Engineer: The surface this antibody Fv covers is a patch of strands and neighbouring loops on a phage baseplate plug family protein from Pseudacidovorax.

The target is: MIQTIPLLAIANQKLSVTLNGQDVDLAFRQLTTGLYADISLGGKAIAVGTACLDRVKLVRHKYLGLKGDLYFVDTQGKEDPQHTGLGARWTLVYDLEA

The starting design is: VH: QVQLQQSGPELVKPGASVKISCKASGYTFTSYHMSWVKQRPGEGPEWIGRINPGSGATSSTGKFKDKATLTADKSSNTAYIHLSSLTSEDSAVYFCAREHVVDGRTYWGQGTTLTVSS VL: DIQMTQSPASLSASVGEAVTITCRLSENILSFFAWYQQKQGKSPQLLVYRASNLEEGVPSRFSGSGSGTQFSLKINSLQPEDFGTYYCQHLWGPPSTFGGGTKLEIK

Predicted complex (target, then binder):
Amino acid sequence: MIQTIPLLAIANQKLSVTLNGQDVDLAFRQLTTGLYADISLGGKAIAVGTACLDRVKLVRHKYLGLKGDLYFVDTQGKEDPQHTGLGARWTLVYDLEA
Amino acid sequence: QVQLQQSGPELVKPGASVKISCKASGYTFTSYHMSWVKQRPGEGPEWIGRINPGSGATSSTGKFKDKATLTADKSSNTAYIHLSSLTSEDSAVYFCAREHVVDGRTYWGQGTTLTVSS
Amino acid sequence: DIQMTQSPASLSASVGEAVTITCRLSENILSFFAWYQQKQGKSPQLLVYRASNLEEGVPSRFSGSGSGTQFSLKINSLQPEDFGTYYCQHLWGPPSTFGGGTKLEIK
Repeated sequence: MIQTIPLLAIANQKLSVTLNGQDVDLAFRQLTTGLYADISLGGKAIAVGTACLDRVKLVRHKYLGLKGDLYFVDTQGKEDPQHTGLGARWTLVYDLEA
Repeated sequence: QVQLQQSGPELVKPGASVKISCKASGYTFTSYHMSWVKQRPGEGPEWIGRINPGSGATSSTGKFKDKATLTADKSSNTAYIHLSSLTSEDSAVYFCAREHVVDGRTYWGQGTTLTVSS
Repeated sequence: DIQMTQSPASLSASVGEAVTITCRLSENILSFFAWYQQKQGKSPQLLVYRASNLEEGVPSRFSGSGSGTQFSLKINSLQPEDFGTYYCQHLWGPPSTFGGGTKLEIK
């Protein structure tokens, strides 16, 4: 099961989403070195200051309790996400099978 | 409805070149990659390469780097594959296919038969 | 390049049987994977996209599963129209390679 998470093309944003019955808080911050994420599951931090890379899982470890995982996909190439293309060129995907 | 209409069959001599077209309709042409696939009789499909019609950027396998040139015309919603220095090994059916990496769905043209006959 | 092995290369089965076709890859490609059926003289027909999603109009006896490095297509209760050649494809990135194929024949 694949779900696209809509984002705005802005340098900093926070959102709350329900993913496969899981309450997930996301925060994204654009720095000069790249885009970074903070992720919480049910109020517990499961990723902090994680670099957002094209097709690289953000949580990575099943023991953190998230069923599935999140990753960005460059729909136009294989470049890492930048805030100016969020929600369009760079799509945030929740992949239950990941 | 998504449709990919390919140009008709080609019969050519060795050493010639050919240009096969794939006219797209029913979707935003620049929002999807167009890929090309070769299939010889009795063999499986072989991915040649793809083009981003919006930017013109291409990617192809090393085997086809010097054989195939991919182009797209945004004004006519048409993708092209140009095959050069043809040999009998180039005799095959050539398909165009619409791709989107996140969507994962593909739509295929009807195929264009190329026969290279000495 | 990502190496991909489709197995078996050929398979004989009777109507009503279940069969499974498998593709293995040398790298983790998440769920960027598709399955196709091809009848002689036709374009490949998409069966499954993104590893487990059944394409519209495909009978529910078809199912895709797997993630990462191993993917399977299962066909339950084979019907006469299911015989033909099956291909897998990864869509991880260029190249988007096809498997070697599985010829499914009526016993």

Analyst: Every structure and binding effect we discuss is computed, not measured. Numbering is sequential along each chain, rather than following an antibody scheme.

Engineer: Is binding stronger or weaker with heavy-chain Val101→Asp and Val102→Glu?

Analyst: Much weaker, by prediction, so the start remains the running best. Between them, the valines cover target Val73, Thr75, Thr91 and Val93, while the mutant has no reliable placement. Burying carboxylates on that uncharged patch is probably costly.

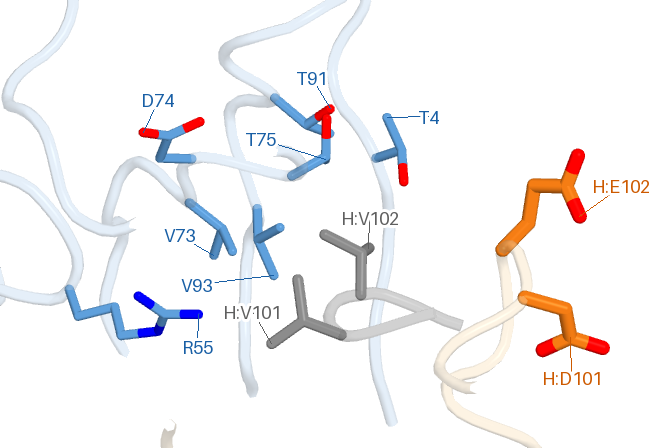
Heavy-chain Val101→Asp and Val102→Glu overlaid on the earlier pose near target Val73, Thr75, Thr91 and Val93, with old side chains gray, new ones orange and target residues blue. In every panel, a dashed line is a polar contact in that particular model; the text counts only contacts that most of the models share.

Engineer: Where does heavy-chain His33→Asp with His100→Ser stand against the running best?

Analyst: Behind it in predicted binding. Both histidines graze target Thr75, and the first also brushes Gln76. The aspartate only skims Thr75 and the serine has no lasting contact, so the smaller side chains may leave this loop less supported.

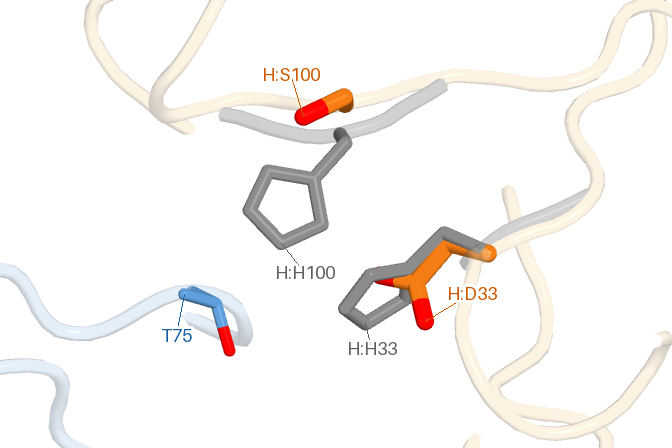
Heavy-chain His33→Asp and His100→Ser near target Thr75, with the old binder overlaid on the new pose.

Engineer: Do light-chain Leu30→Trp and Phe32→Trp improve or spoil binding?

Analyst: They are predicted to spoil it badly. The leucine lies against target Lys57 and Tyr71, the phenylalanine against Tyr71 and Val73. The mutant finds no convincing fit, perhaps because two indoles crowd the tyrosine.

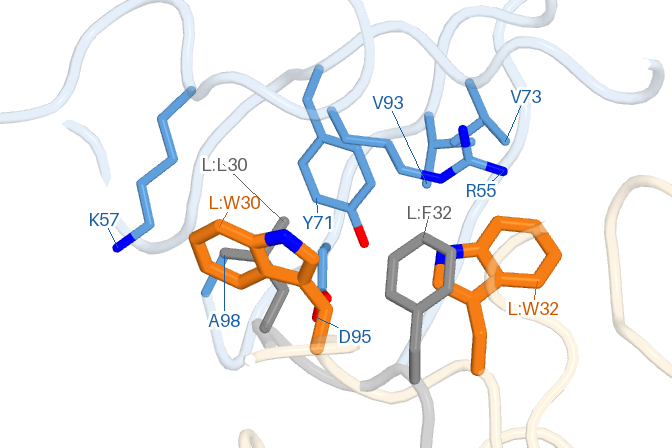
Light-chain Leu30→Trp and Phe32→Trp near target Lys57, Tyr71 and Val73.

Engineer: Stronger or weaker for heavy-chain His100→Tyr with light-chain Trp92→Asp?

Analyst: Far weaker, as modelled. The histidine grazes target Thr75, while the tryptophan rests on target Arg55 and makes a backbone hydrogen bond to it. The mutant's position is uncertain, and this pair alone cannot show which change matters.

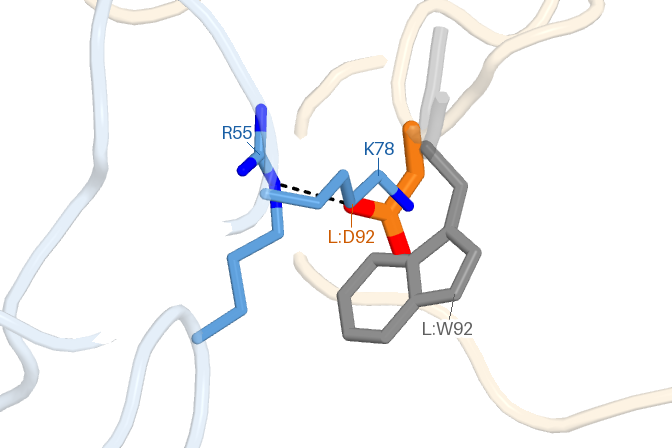
Light-chain Trp92→Asp near target Arg55 and Lys78.

Engineer: Where does light-chain Trp92→Asp stand by itself?

Analyst: About level in the predictions, and it is not kept. A salt bridge to target Arg55 plausibly compensates for the tryptophan's contacts, though heavy-chain Val101 leaves target Val73. That implicates heavy-chain Tyr100, alone or in combination, in the previous loss.

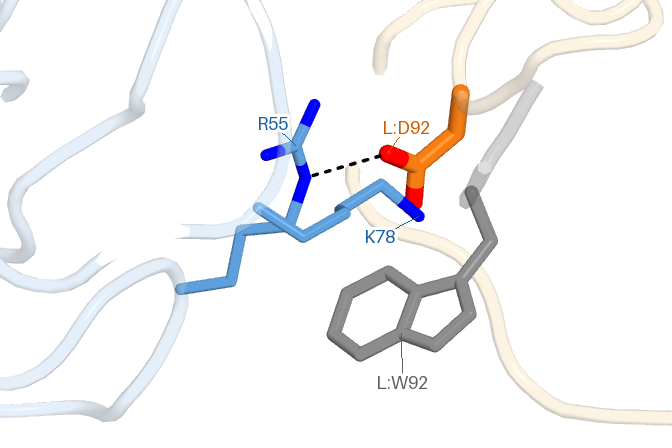
Light-chain Trp92→Asp beside target Arg55 and Lys78.

Engineer: Do light-chain Leu30→Ile and Arg50→Glu help or harm?

Analyst: They greatly harm computed binding, leaving no dependable pose. The leucine meets target Lys57 and Tyr71. The arginine touches target Ile2, hydrogen-bonds to Tyr71 and forms a salt bridge with Asp95, which glutamate would probably repel. The isoleucine's share is unknown.

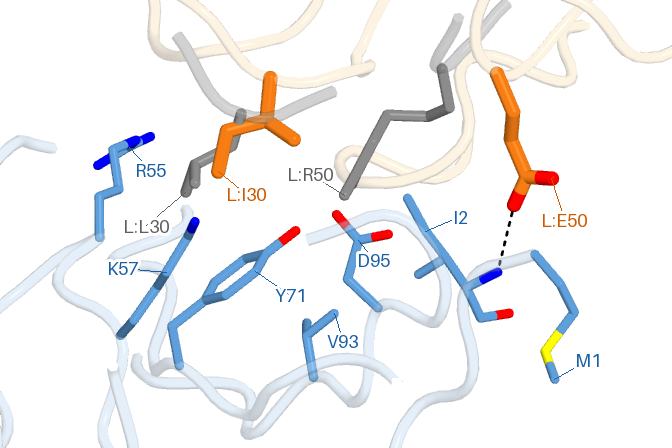
Light-chain Leu30→Ile and Arg50→Glu near target Ile2, Lys57, Tyr71 and Asp95.

Engineer: Which word fits heavy-chain Val101→Tyr with light-chain Gly93→Glu, stronger or weaker?

Analyst: Weaker, by a large predicted margin. The valine sits against target Val73 and Thr75, the glycine has no consistent partner, and the mutant cannot be placed reliably. The ring may be too bulky, or the light-chain loop may need glycine's flexibility.

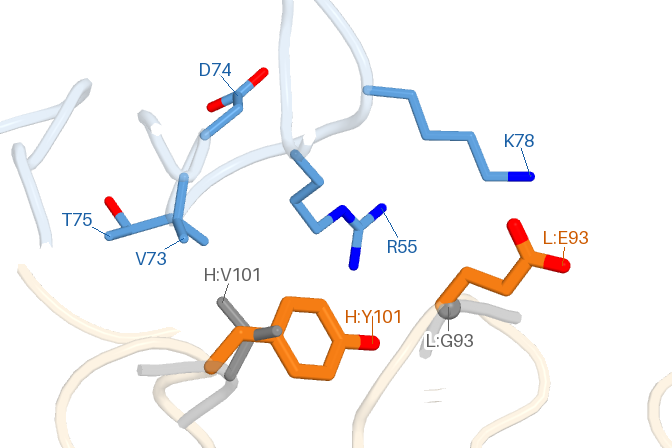
Heavy-chain Val101→Tyr and light-chain Gly93→Glu near target Arg55, Val73, Thr75 and Lys78.

Engineer: How does light-chain Phe32→Asn with Arg50→Asn compare with the running best?

Analyst: It is predicted to fall far behind, with no settled binding mode. Short, neutral amides probably cannot replace the ring against target Tyr71 and Val73 or the charge facing Asp95.

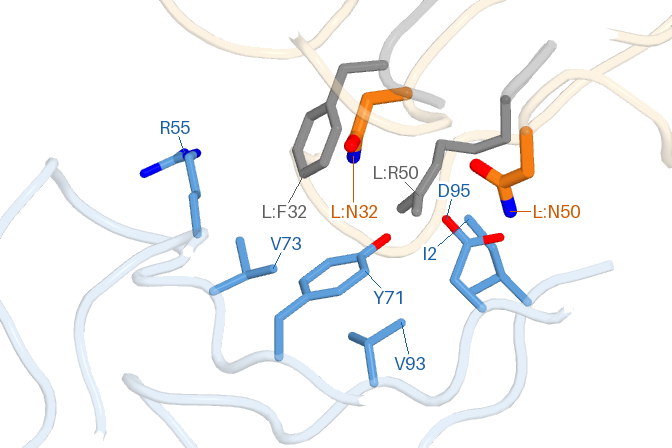
Light-chain Phe32→Asn and Arg50→Asn near target Tyr71, Val73 and Asp95.

Engineer: Does light-chain Leu30→Tyr improve or spoil binding?

Analyst: Seemingly neither, by prediction, so the start stays. Tyrosine keeps the contacts with target Lys57 and Tyr71 and adds Ala98. Light-chain Gly93 gains a backbone hydrogen bond to target Arg55, and light-chain Trp92 replaces heavy-chain Val101 against target Val73. Added contacts need not bring a net gain.

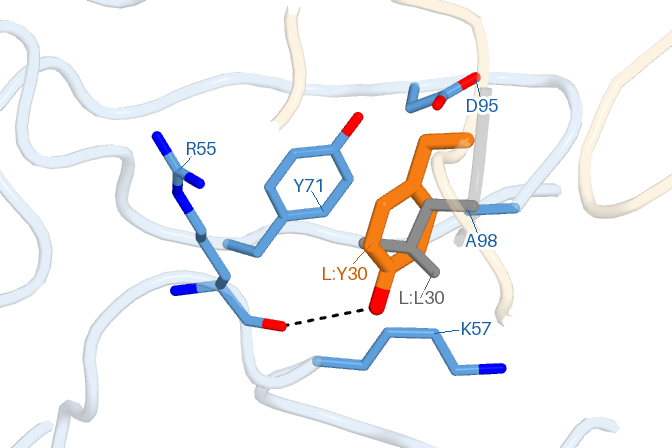
Light-chain Leu30→Tyr near target Lys57, Tyr71 and Ala98.

Engineer: Stronger or weaker with heavy-chain His33→Asn and Val102→Ile?

Analyst: Stronger, as computed, and this becomes the running best. Asparagine hydrogen-bonds to the backbone of target Thr75, which histidine only grazed. Isoleucine covers target Val73, Thr91 and Val93 as valine did, perhaps more fully. Heavy-chain Asn52 also settles against target Gln76, and light-chain Gly93 gains a backbone bond to target Arg55. Either change could be responsible.

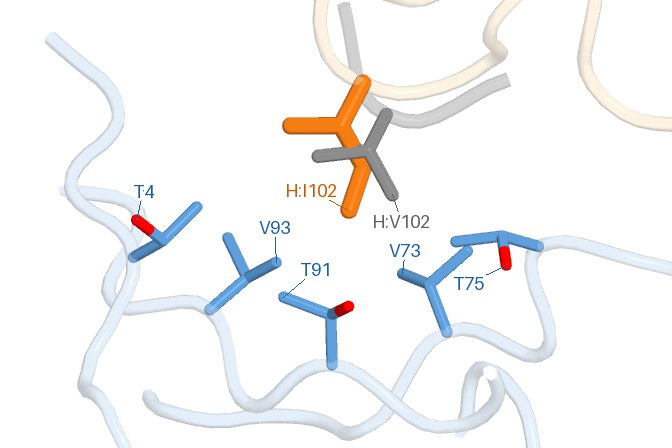
Heavy-chain Val102→Ile near target Val73, Thr91 and Val93.

Engineer: Where does light-chain Phe32→Val with Pro94→Leu stand?

Analyst: Far behind, in the predictions. In the running best, the phenylalanine meets target Ile2 and Tyr71, and the proline rests on target Gly77. The mutant has no trustworthy pose, possibly from losing aromatic surface, loop rigidity or both.

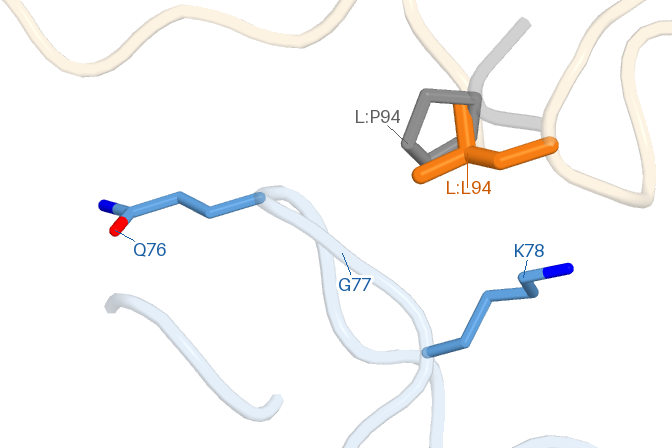
Light-chain Pro94→Leu near target Gln76, Gly77 and Lys78.

Engineer: Does light-chain Gly93→Asn help or harm binding?

Analyst: It is expected to harm it. Asparagine reaches target Lys78 but gives up the backbone bond to Arg55. Heavy-chain Asn33 loses its bond to target Thr75, and heavy-chain Arg50 its bond and packing with target Gln76, suggesting a disturbance that spreads across both chains.

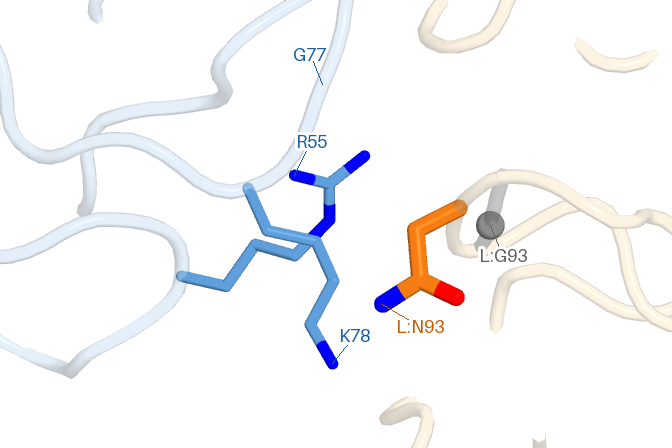
Light-chain Gly93→Asn near target Arg55, Gly77 and Lys78.

Engineer: Is heavy-chain Met34→Ile with light-chain Ser31→Arg stronger or weaker?

Analyst: Stronger by prediction, and both carry forward. The serine by now only brushes target Ile2, whereas arginine lies against Glu97, where its charge probably suits the acidic surroundings. Heavy-chain position 34 has no stable target contact either way, but could contribute indirectly.

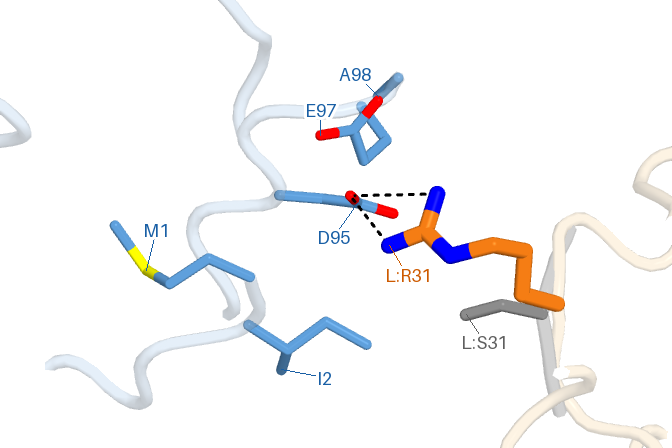
Light-chain Ser31→Arg near target Ile2, Asp95 and Glu97.

Engineer: Is heavy-chain His100→Leu with light-chain Trp92→Val ahead or behind?

Analyst: Behind, as modelled. Leucine keeps the histidine's contact with target Thr75, and valine touches target Arg55 and Lys78. Light-chain Leu30 and Phe32 gain packing against target Arg55 and Val73 respectively. However, light-chain positions 92 and 93 lose their backbone bonds to Arg55, which may outweigh those gains.

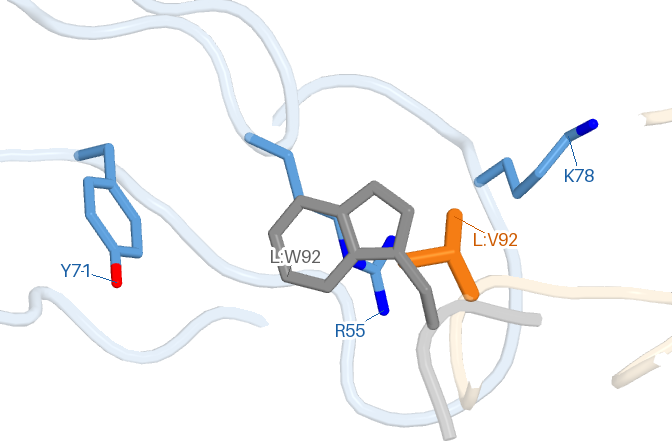
Light-chain Trp92→Val near target Arg55, Tyr71 and Lys78.

Engineer: Does heavy-chain Ala57→Ile improve or spoil binding?

Analyst: It improves predicted binding and joins the running best. Alanine makes no lasting contact, while isoleucine reaches target Gln76 and Arg89, and heavy-chain Ser55 gains a hydrogen bond to that glutamine. The larger side chain likely rests on the carbon stretches of these polar residues.

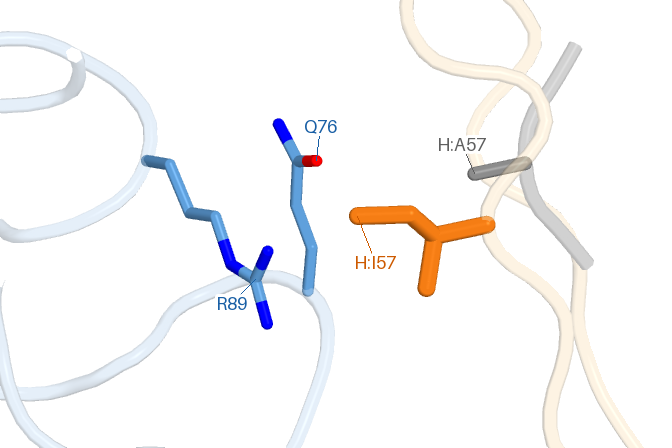
Heavy-chain Ala57→Ile near target Gln76 and Arg89.

Engineer: Stronger or weaker for light-chain Trp92→Phe?

Analyst: Weaker, the prediction says. Phenylalanine keeps both the packing and the backbone bond with target Arg55, so local contacts don't explain it. Heavy-chain Ile57 leaves target Arg89, and light-chain Arg31 loses a salt bridge to target Asp95, perhaps reflecting a shifted fit.

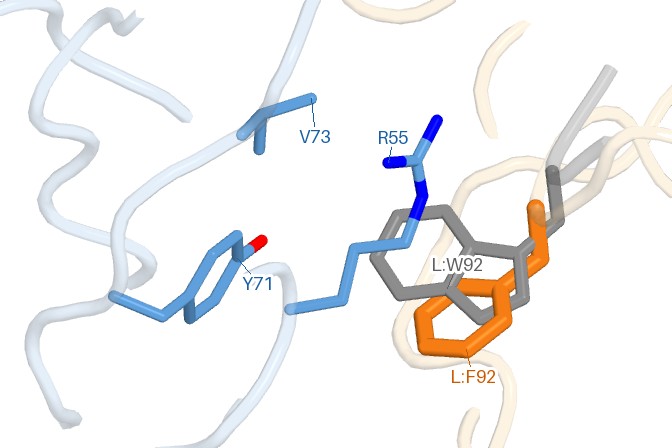
Light-chain Trp92→Phe near target Arg55, Tyr71 and Val73.

Engineer: Where does heavy-chain Asn52→Lys with His100→Asn stand?

Analyst: Ahead in predicted binding, and both are kept. Locally, contact shrinks: lysine only skims target Gln76, where its predecessor packed, and the new asparagine lets go of target Thr75. Heavy-chain Ser55, Ile57 and Val101 lose target Gln76, Arg89 and Thr75 respectively. In exchange, heavy-chain Ser59 hydrogen-bonds to the Gln76 backbone, and light-chain Arg50 regains target Ile2 and the Asp95 salt bridge. This reseating may explain the gain, but neither change is isolated.

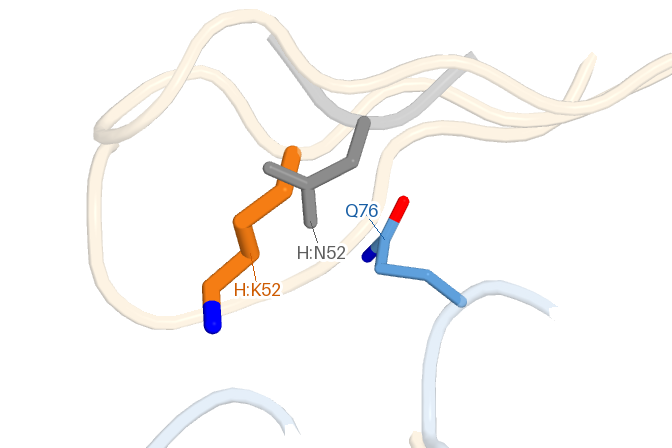
Heavy-chain Asn52→Lys near target Gln76.

Engineer: Which design is best overall?

Analyst: That mutant, predicted to bind far better than the start. It carries heavy-chain His33→Asn, Met34→Ile, Asn52→Lys, Ala57→Ile, His100→Asn and Val102→Ile, plus light-chain Ser31→Arg.

Its sequence is: VH: QVQLQQSGPELVKPGASVKISCKASGYTFTSYNISWVKQRPGEGPEWIGRIKPGSGITSSTGKFKDKATLTADKSSNTAYIHLSSLTSEDSAVYFCARENVIDGRTYWGQGTTLTVSS VL: DIQMTQSPASLSASVGEAVTITCRLSENILRFFAWYQQKQGKSPQLLVYRASNLEEGVPSRFSGSGSGTQFSLKINSLQPEDFGTYYCQHLWGPPSTFGGGTKLEIK

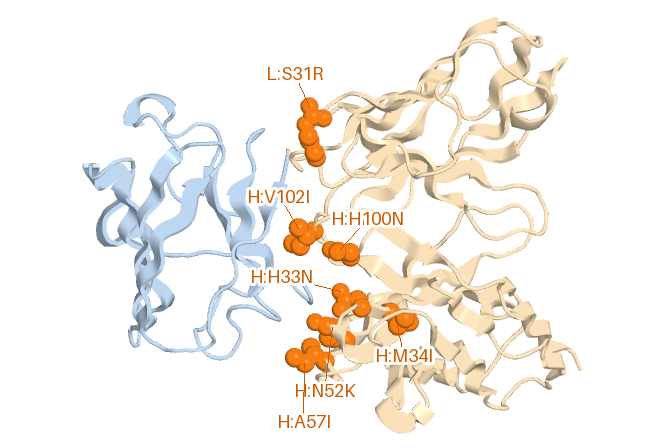
The final complex, with the target pale blue, the binder pale orange and side chains that differ from the start as orange spheres.

Engineer: What does this target want from a binder?

Analyst: The predictions favor hydrophobic cover for the strands: heavy-chain Ile102 over target Val73, Thr91 and Val93, with light-chain Phe32 and Leu30 against target Tyr71. They favor light-chain arginines at 50 and 31, facing target Asp95 and Glu97.

Along the target's Thr75 to Gly77 loop, they favor hydrogen bonds from heavy-chain Asn33, Arg50 and Ser59, with nonpolar support from heavy-chain Ile57 and light-chain Pro94. Target Arg55 suits backbone bonds with light-chain Trp92 and Gly93, though aspartate at 92 is tolerated in the starting design.

They disfavor phenylalanine at light-chain 92 and asparagine at 93. With less certainty, since these changes come in pairs, they also argue against acids at heavy-chain 101 and 102, tyrosine at heavy-chain 100 or 101, and replacing light-chain Phe32 or Arg50.